A phenylalanine hangs from the very end of the target chain, offering a large aromatic ring at the tip of an otherwise polar tail. The target is an Ig-like V-type domain of the polymeric immunoglobulin receptor from the donkey, Equus asinus, and the binder is a nanobody of 123 residues.

Target sequence: GSSVRFDCALGPEVVNVAKFLCQKNKEKTCNLVANTLGQRNQTFKGRILSQNNNGVFSVDITNLRKEDAGLYLCGANSDGQPQKSRPIQAWQLFVNEETTF

Starting nanobody: QLQLVESGGGLVQAGGSLRLSCTASGFFDAMGWFRQGPGKEREFVASIRVSDGSTNYADSVKGRFTISRDNAKNTLYLQMNSLKSEDTAVYYCAAQRNVQLQDPSVYLQSIYWGKGTRVTVSS

This is the structural model for those sequences.
């Protein structure tokens, strides 16, 4: 199975703040994938590996599925939740197709 | 550190023109503009592919806005003509960088955003 790695490096002002990765759905909410507090989305059960090294929160998703495609955001909140924070880094993941803006 | 810095926003009368600029540090595969009006979601405005210069526009701005890029200055522009009150928004520069992956069936694009520049169109 295919895999992908997201490296969330948000800068020194939030190095000690909990970080999260979330996936935006069609209803424009961002659903948690993983955070530095150990929480993980059950949809990805068994397919997430994460590390928090020197302020960089890294998340690997393994055995990629077509449903994993979409917009991913990372940000920092003290509770580790993807609420109306200002995410600084984002990615668009495509599975089995290529596109640009 | 990759950065996008917007400038050129301001107050302008309806029917007027503004030119937004976005200076980038680093190389990107595509760049574009998004905007967020009062009480609205962020929406696509225009994009340009760096490799071949191909452009894409939202229907609401076609014929009035022109996206362009200066390779030597690594600067993205948005020329906005015939401005309407509906064009009032914070405009965000955006850029994409393709991430090399081992599996060609999986493709990842990193997305970078500027802090935005405000455009207000008065009647």
């Amino acid at each position: 199975g295919s895999s992908v790695r997201f490296d969330c490096a948000l800068g020194p002002e939030v190095v000690n703040v909990a970080k999260f990765l979330c996936q935006k759905n069609k209803e424009k909410t961002c659903n948690l994938v993983a955070n530095t507090l150990g929480q993980r989305n059950q949809t990805f059960k068994g397919r997430i590996l994460s590390q928090n090294n020197n302020g960089v929160f890294s998340v690997d998703i393994t055995n990629l599925r077509k449903e994993d495609a979409g917009l991913y955001l990372c940000g920092a909140n003290s509770d580790g939740q993807p609420q109306k924070s200002r995410p600084i880094q984002a990615w668009q993941l495509f599975v089995n197709e290529e596109t640009t803006f | 550190q990759l950065q996008l810095v917007e400038s050129g926003g301001g107050l302008v009368q309806a029917g007027g023109s503004l030119r937004l600029s976005c200076t980038a540090s680093g190389f990107f595969d595509a760049m574009g503009w998004f905007r967020q009006g009062p009480g609205k979601e962020r929406e696509f405005v225009a994009s340009i592919r760096v490799s071949d210069g191909s452009t894409n526009y939202a229907d609401s701005v076609k014929g009035r806005f022109t996206i362009s890029r200066d390779n030597a200055k690594n600067t993205l522009y948005l020329q906005m003509n015939s401005l309407k009150s509906e064009d009032t928004a914070v405009y965000y520069c955006a850029a994409q960088r393709n991430v090399q992956l081992q599996d060609p069936s999986v493709y990842l694009q990193s997305i970078y955003w500027g802090k935005g520049t405000r455009v207000t169109v008065s009647s």

Numbering runs sequentially along each chain and follows no antibody scheme. Every structure and change in binding described here is a computer prediction, and none has been measured.

That terminal ring is target F101. Nearby, binder residues 105 to 111 run alongside target A90 to N96, joined by backbone hydrogen bonds. Each mutant is made from the best design so far, the incumbent, and compared with it.

## Mutant 1: Y107→K

Binder Y107 shares a backbone hydrogen bond with target F94 and rests against it. Relative to the starting design, Y107→K is predicted to bind better, and it is carried forward.

Lysine keeps both interactions and also reaches target T99, while binder I111 loses touch with target Q92. A positive charge may suit the nearby acidic target residues E97 and E98, although no salt bridge appears.

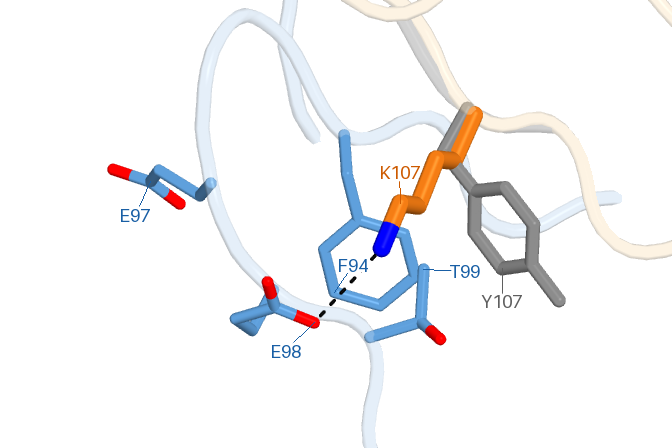
Binder Y107→K beside target F94, E97, E98 and T99, with the old side chain gray, the new one orange and target residues blue. These views use one predicted model apiece and draw its polar contacts as dashes; the text counts only contacts that most of the models share.

## Mutant 2: S105→E and L108→I

Binder S105 hydrogen-bonds to target S2 and the backbone of N96, while binder L108 nestles among target V4, F6, W91 and L93. Predicted binding after these swaps is far worse than the incumbent's.

No reliable pose emerges, so contacts cannot explain the loss. Branched isoleucine may fit the hydrophobic patch poorly, or glutamate may be unwelcome near the target's acidic tail.

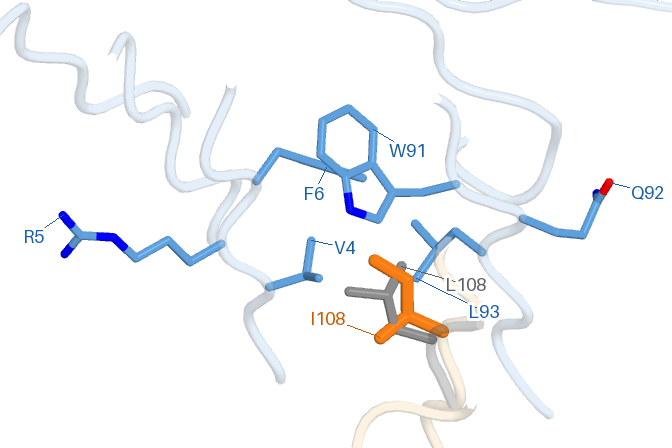
Binder L108→I among target V4, F6, W91 and L93.

## Mutant 3: Q109→G

Binder Q109 pairs with the backbone of target Q92 and leans on target F94. For the swap to glycine, the computed verdict is unfavorable.

The backbone bond survives, but the F94 contact goes. New contacts elsewhere, with target K24, T100 and F101, apparently fail to compensate.

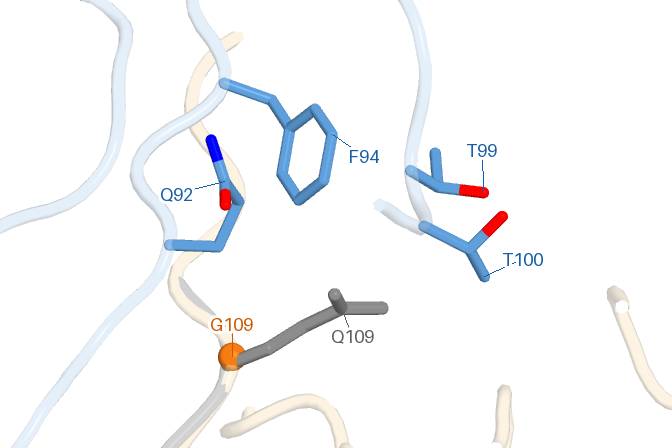
Binder Q109→G near target Q92 and F94.

## Mutant 4: I111→E and Y112→L

Binder I111 bonds to the backbone of target A90 and lies against A90 and W91, whereas binder Y112 only grazes target Q89. Against the incumbent, this pair is expected to bind worse.

Neither new residue holds a steady contact, and the nanobody shifts. Putting a charge on a hydrophobic surface is a plausible cause, though the swaps are not tested separately.

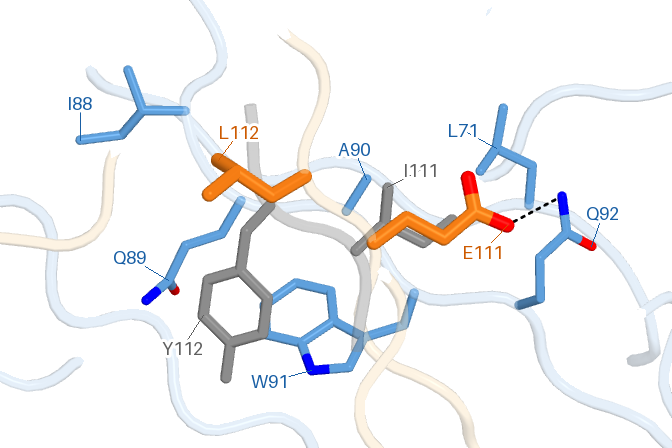
Binder I111→E and Y112→L near target Q89, A90 and W91.

## Mutant 5: K107→H and Q109→L

Binder K107 touches target F94 and T99, and binder Q109 also meets F94. With both swapped, modelled binding is weaker than the incumbent's.

Histidine and leucine keep the same partners and backbone bonds, so the contacts leave the decline unexplained. The loss of lysine's charge is one possibility.

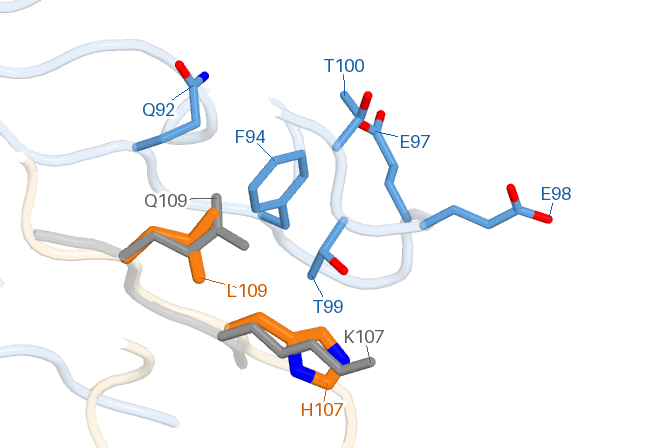
Binder K107→H and Q109→L near target Q92, F94 and T99.

## Mutant 6: Q96→L and Q109→G

Binder Q96 touches target F101, while binder Q109 sits against target F94. The predicted verdict on this pair is favorable, and both swaps join K107 in the incumbent.

L96 spreads across target F94, T99, T100 and F101, and G109 keeps only its backbone bond. Binder F44 and A94 now meet F101 too, and binder A30 reaches T99. Because Q109→G alone ranks worse, the gain points to leucine, which probably completes a hydrophobic cradle for the terminal ring. Glycine may give it room.

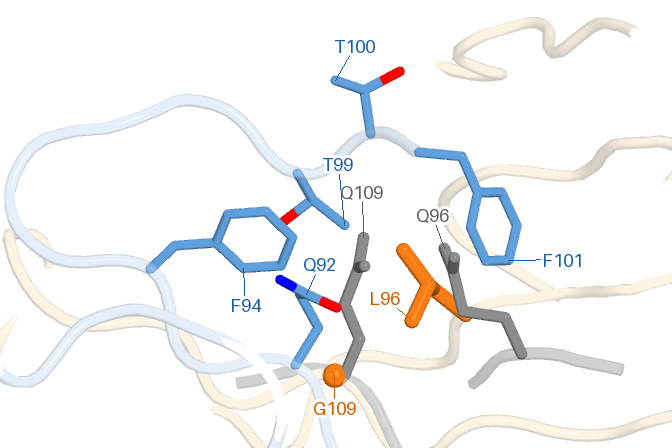
Binder Q96→L and Q109→G with target Q92, F94, T99, T100 and F101.

## Mutant 7: A30→D and G109→L

Binder A30 lies against target T99 and T100, and binder G109 pairs with the backbone of target Q92. Compared with the incumbent, the mutant is predicted to bind worse.

L109 adds contact with target F94, but D30 finds no steady partner. The pose moves, and target F101 parts from binder F34, S47 and A94. Either charge near the acidic tail or crowding beside binder L96 could be responsible.

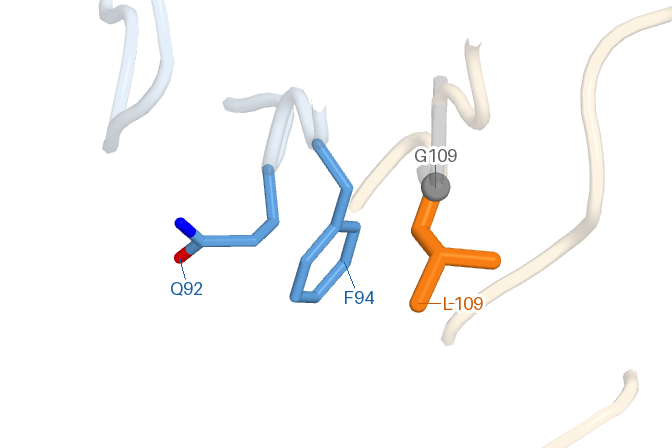
Binder G109→L beside target Q92 and F94.

## Mutant 8: A30→S and L96→F

Binder A30 and L96 both touch target T99 and T100, with L96 also meeting target F94 and F101. Computed binding after these swaps falls far below the incumbent's.

S30 merely brushes F101. F96 contacts target Q92, F94 and F101 but neither threonine, and binder N98 loses its hydrogen bond to T99. The larger ring may displace the tail, though serine could share the blame.

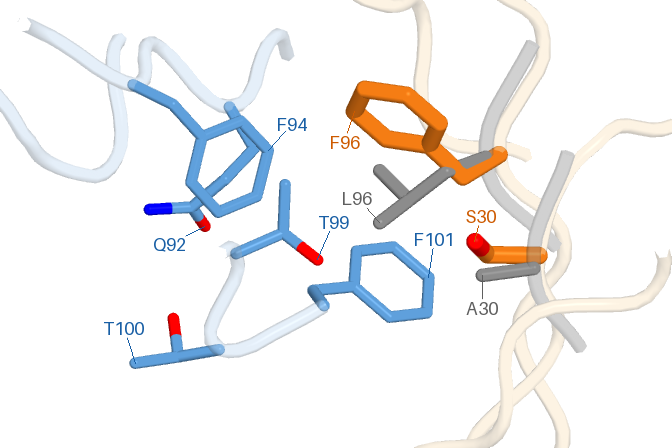
Binder L96→F and A30→S with target Q92, F94, T99 and F101.

## Mutant 9: L96→T and G109→S

Binder L96 bridges target F94 and the tail, while binder G109 bonds to the backbone of target Q92. Here the modelled verdict is unfavorable.

S109 keeps that bond, but T96 has no stable contact. The nanobody shifts, and its F34 and F44 lose target F101. Threonine may be too short and polar to stand in for leucine.

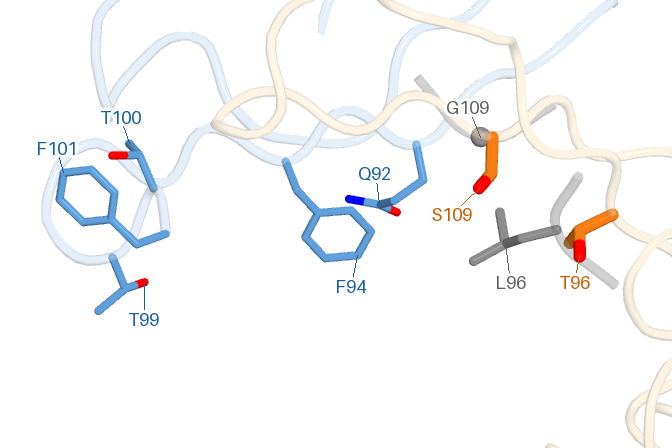
Binder L96→T and G109→S with target Q92, F94 and F101.

## Mutant 10: L108→Q

Binder L108 occupies the patch formed by target V4, F6, W91 and L93. Relative to the incumbent, L108→Q is expected to bind far worse.

Glutamine still touches V4 and W91 and gains a hydrogen bond to the backbone of target R5, but it loses F6 and L93. This single swap suggests that a new polar bond is poor payment for hydrophobic contact here.

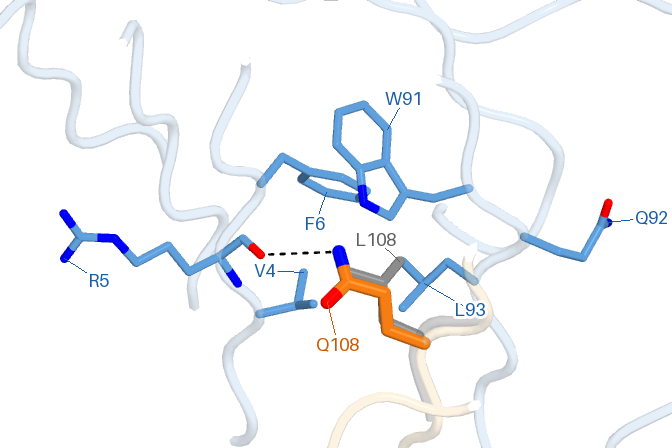
Binder L108→Q among target V4, R5, F6, W91 and L93.

## Mutant 11: S47→K and L96→G

Binder S47 and L96 both border target F101, and L96 extends to target F94, T99 and T100. After these swaps, predicted binding is much weaker than the incumbent's.

K47 still meets F101, but G96 hardly reaches it, and binder F34 and F44 lose it. Removing leucine probably hollows out the cradle, although lysine's effect cannot be separated.

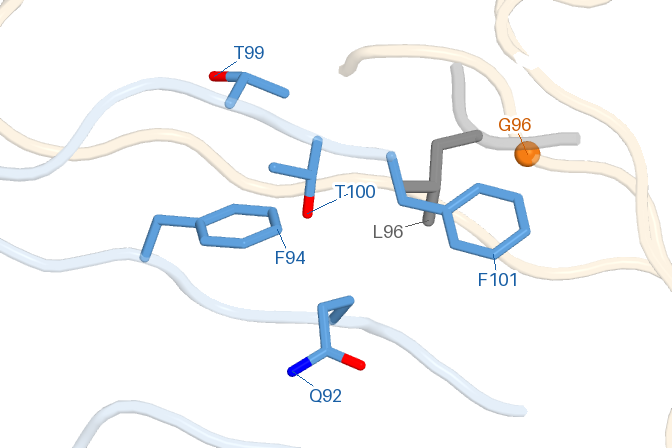
Binder L96→G with target F94, T99, T100 and F101.

## Mutant 12: L96→R and G109→S

Binder L96 lies against target F94 and the tail, and binder G109 holds target Q92 through its backbone. The computed verdict on these swaps is strongly unfavorable.

There is no trustworthy pose to inspect. Mutant 9 carries the same serine and suffers less, which suggests that long, charged arginine suits this spot even less than threonine.

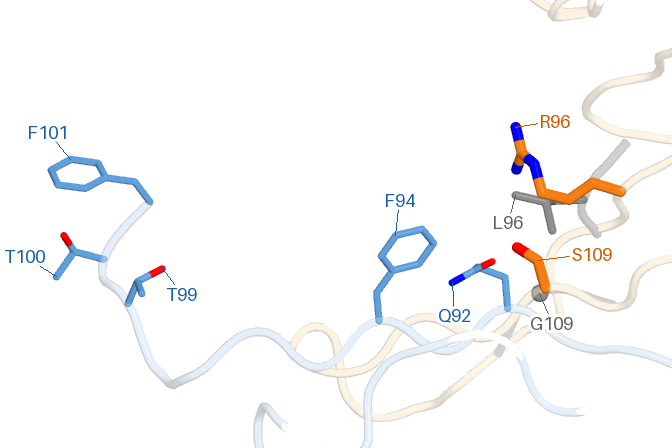
Binder L96→R and G109→S with target Q92, F94 and F101.

## Mutant 13: S105→H and S110→A

Binder S105 pairs with the backbone of target N96, while binder S110 skims target A90 and W91. Against the incumbent, the mutant is predicted to bind better, and both swaps are carried forward.

H105 keeps the backbone pairing and adds a further hydrogen bond to N96, while A110 remains at the margin. The added bond is a likely reason, but neither swap is made alone.

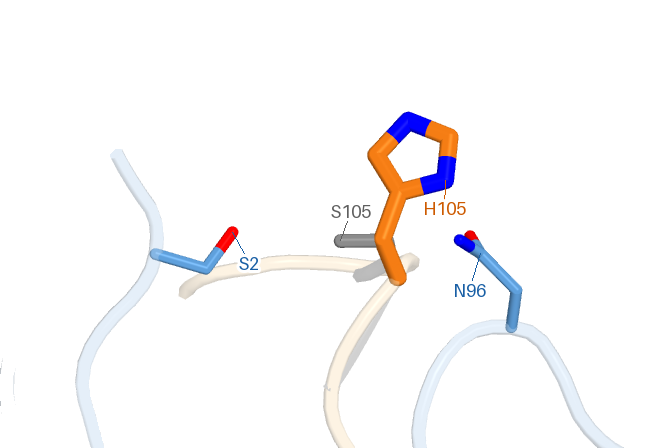
Binder S105→H near target S2 and N96.

## Mutant 14: H105→V

Binder H105 holds target N96 through both backbone and side chain. With valine, modelled binding is worse than the incumbent's.

Only the backbone bond remains, and binder Q100 also loses its bond to target R5. This supports a useful role for histidine's polar ring.

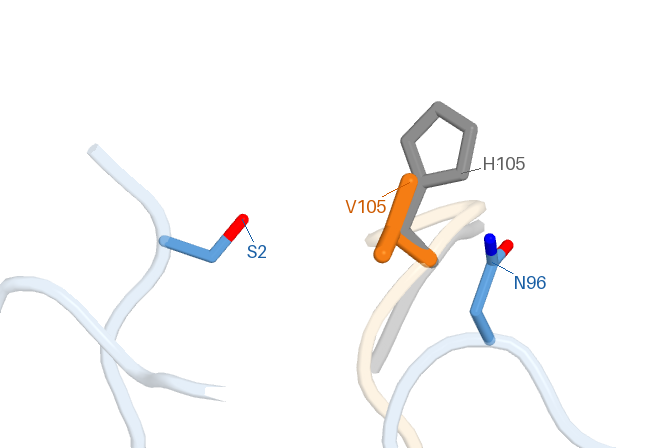
Binder H105→V near target S2 and N96.

## Mutant 15: L96→F and Q100→P

Binder L96 spans target F94 and the tail, while binder Q100 touches target V4 and bonds to the backbone of R5. For this pair, the predicted verdict is unfavorable.

F96 retains only target F101, P100 has no lasting contact, and the pose shifts, taking binder F34, F44 and S47 away from F101. Phenylalanine again seems a poor fit, though proline may also distort the binding loop.

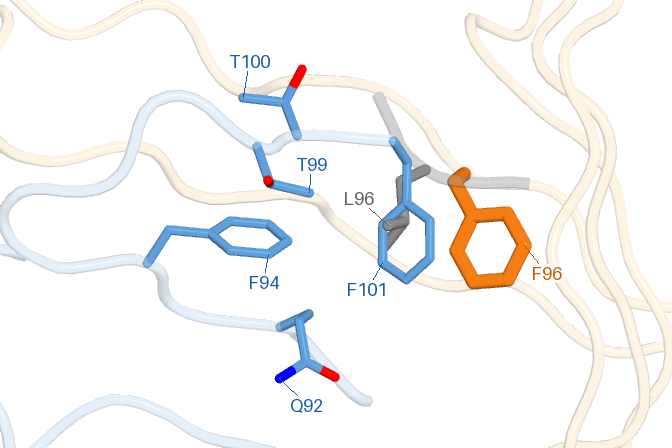
Binder L96→F with target F94, T99, T100 and F101.

## Mutant 16: L101→A and H105→G

Binder L101 has no steady contact with the target, whereas binder H105 bonds to target N96. Compared with the incumbent, this mutant is expected to bind worse.

A101 likewise finds no partner, and G105 keeps just the backbone bond. The loss echoes the valine swap, although an indirect effect of alanine on loop shape remains possible.

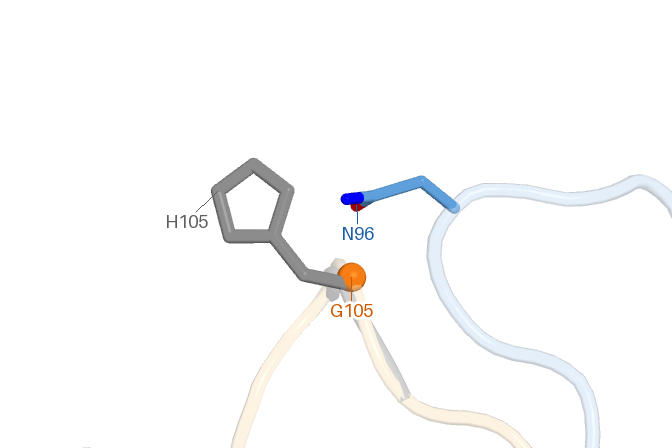
Binder H105→G beside target N96.

## Mutant 17: R49→K

Binder R49 rests against target E98. Computed binding after R49→K is on par with that of the incumbent, which keeps its arginine.

Lysine forms a salt bridge with E98 and touches target T100. The cost of drawing charged groups out of water may offset their attraction.

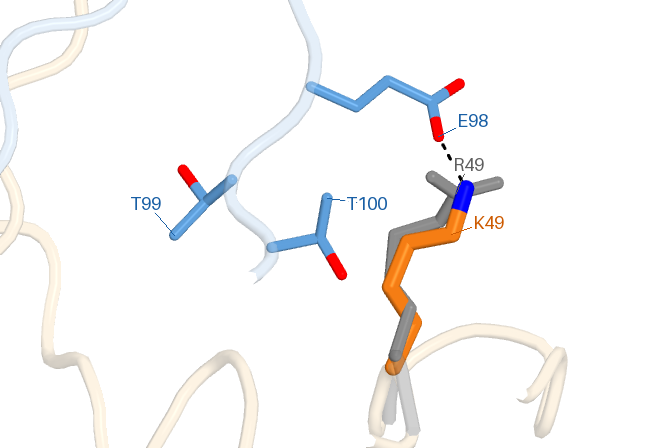
Binder R49→K near target E98, T99 and T100.

## The resulting design

The best design is mutant 13, which carries Q96→L, S105→H, Y107→K, Q109→G and S110→A. It is predicted to bind far better than the start, with a confidently modelled interface.

Final nanobody: QLQLVESGGGLVQAGGSLRLSCTASGFFDAMGWFRQGPGKEREFVASIRVSDGSTNYADSVKGRFTISRDNAKNTLYLQMNSLKSEDTAVYYCAALRNVQLQDPHVKLGAIYWGKGTRVTVSS

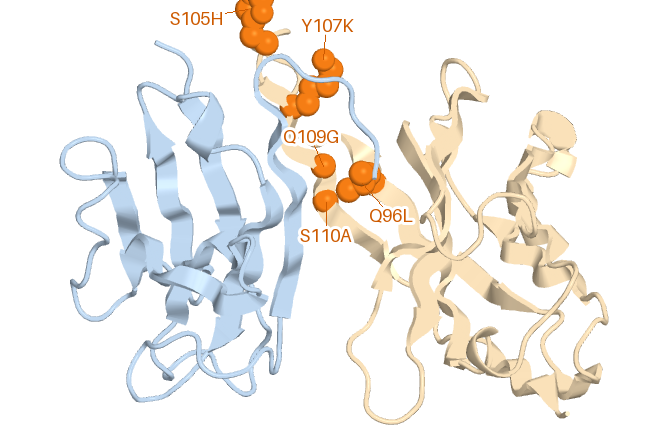
The whole final complex, with the target pale blue, the binder pale orange and side chains that differ from the start as orange spheres.

## What this target wants

The predictions favor a binder that pairs its backbone at positions 105, 107, 109 and 111 with target N96, F94, Q92 and A90, and anchors that strand with leucines. Binder L108 covers target V4, F6, W91 and L93. Binder L96 links target F94 to the tail and, with binder F34, F44, S47 and A94, cradles target F101.

Around these anchors, the favored binder has histidine at 105 for hydrogen bonding, lysine at 107 near the acidic tail, and hydrophobic isoleucine at 111. Glycine at 109 depends on context: it is a loss alone, yet part of a gain with L96. Position 49 accepts arginine or lysine.

The predictions argue most directly against polar glutamine at binder position 108 and valine at 105. Mutants with aromatic, tiny, polar or charged replacements for L96, or with acidic residues at 30, 105 or 111, also fare worse, though each carries a second swap that may contribute.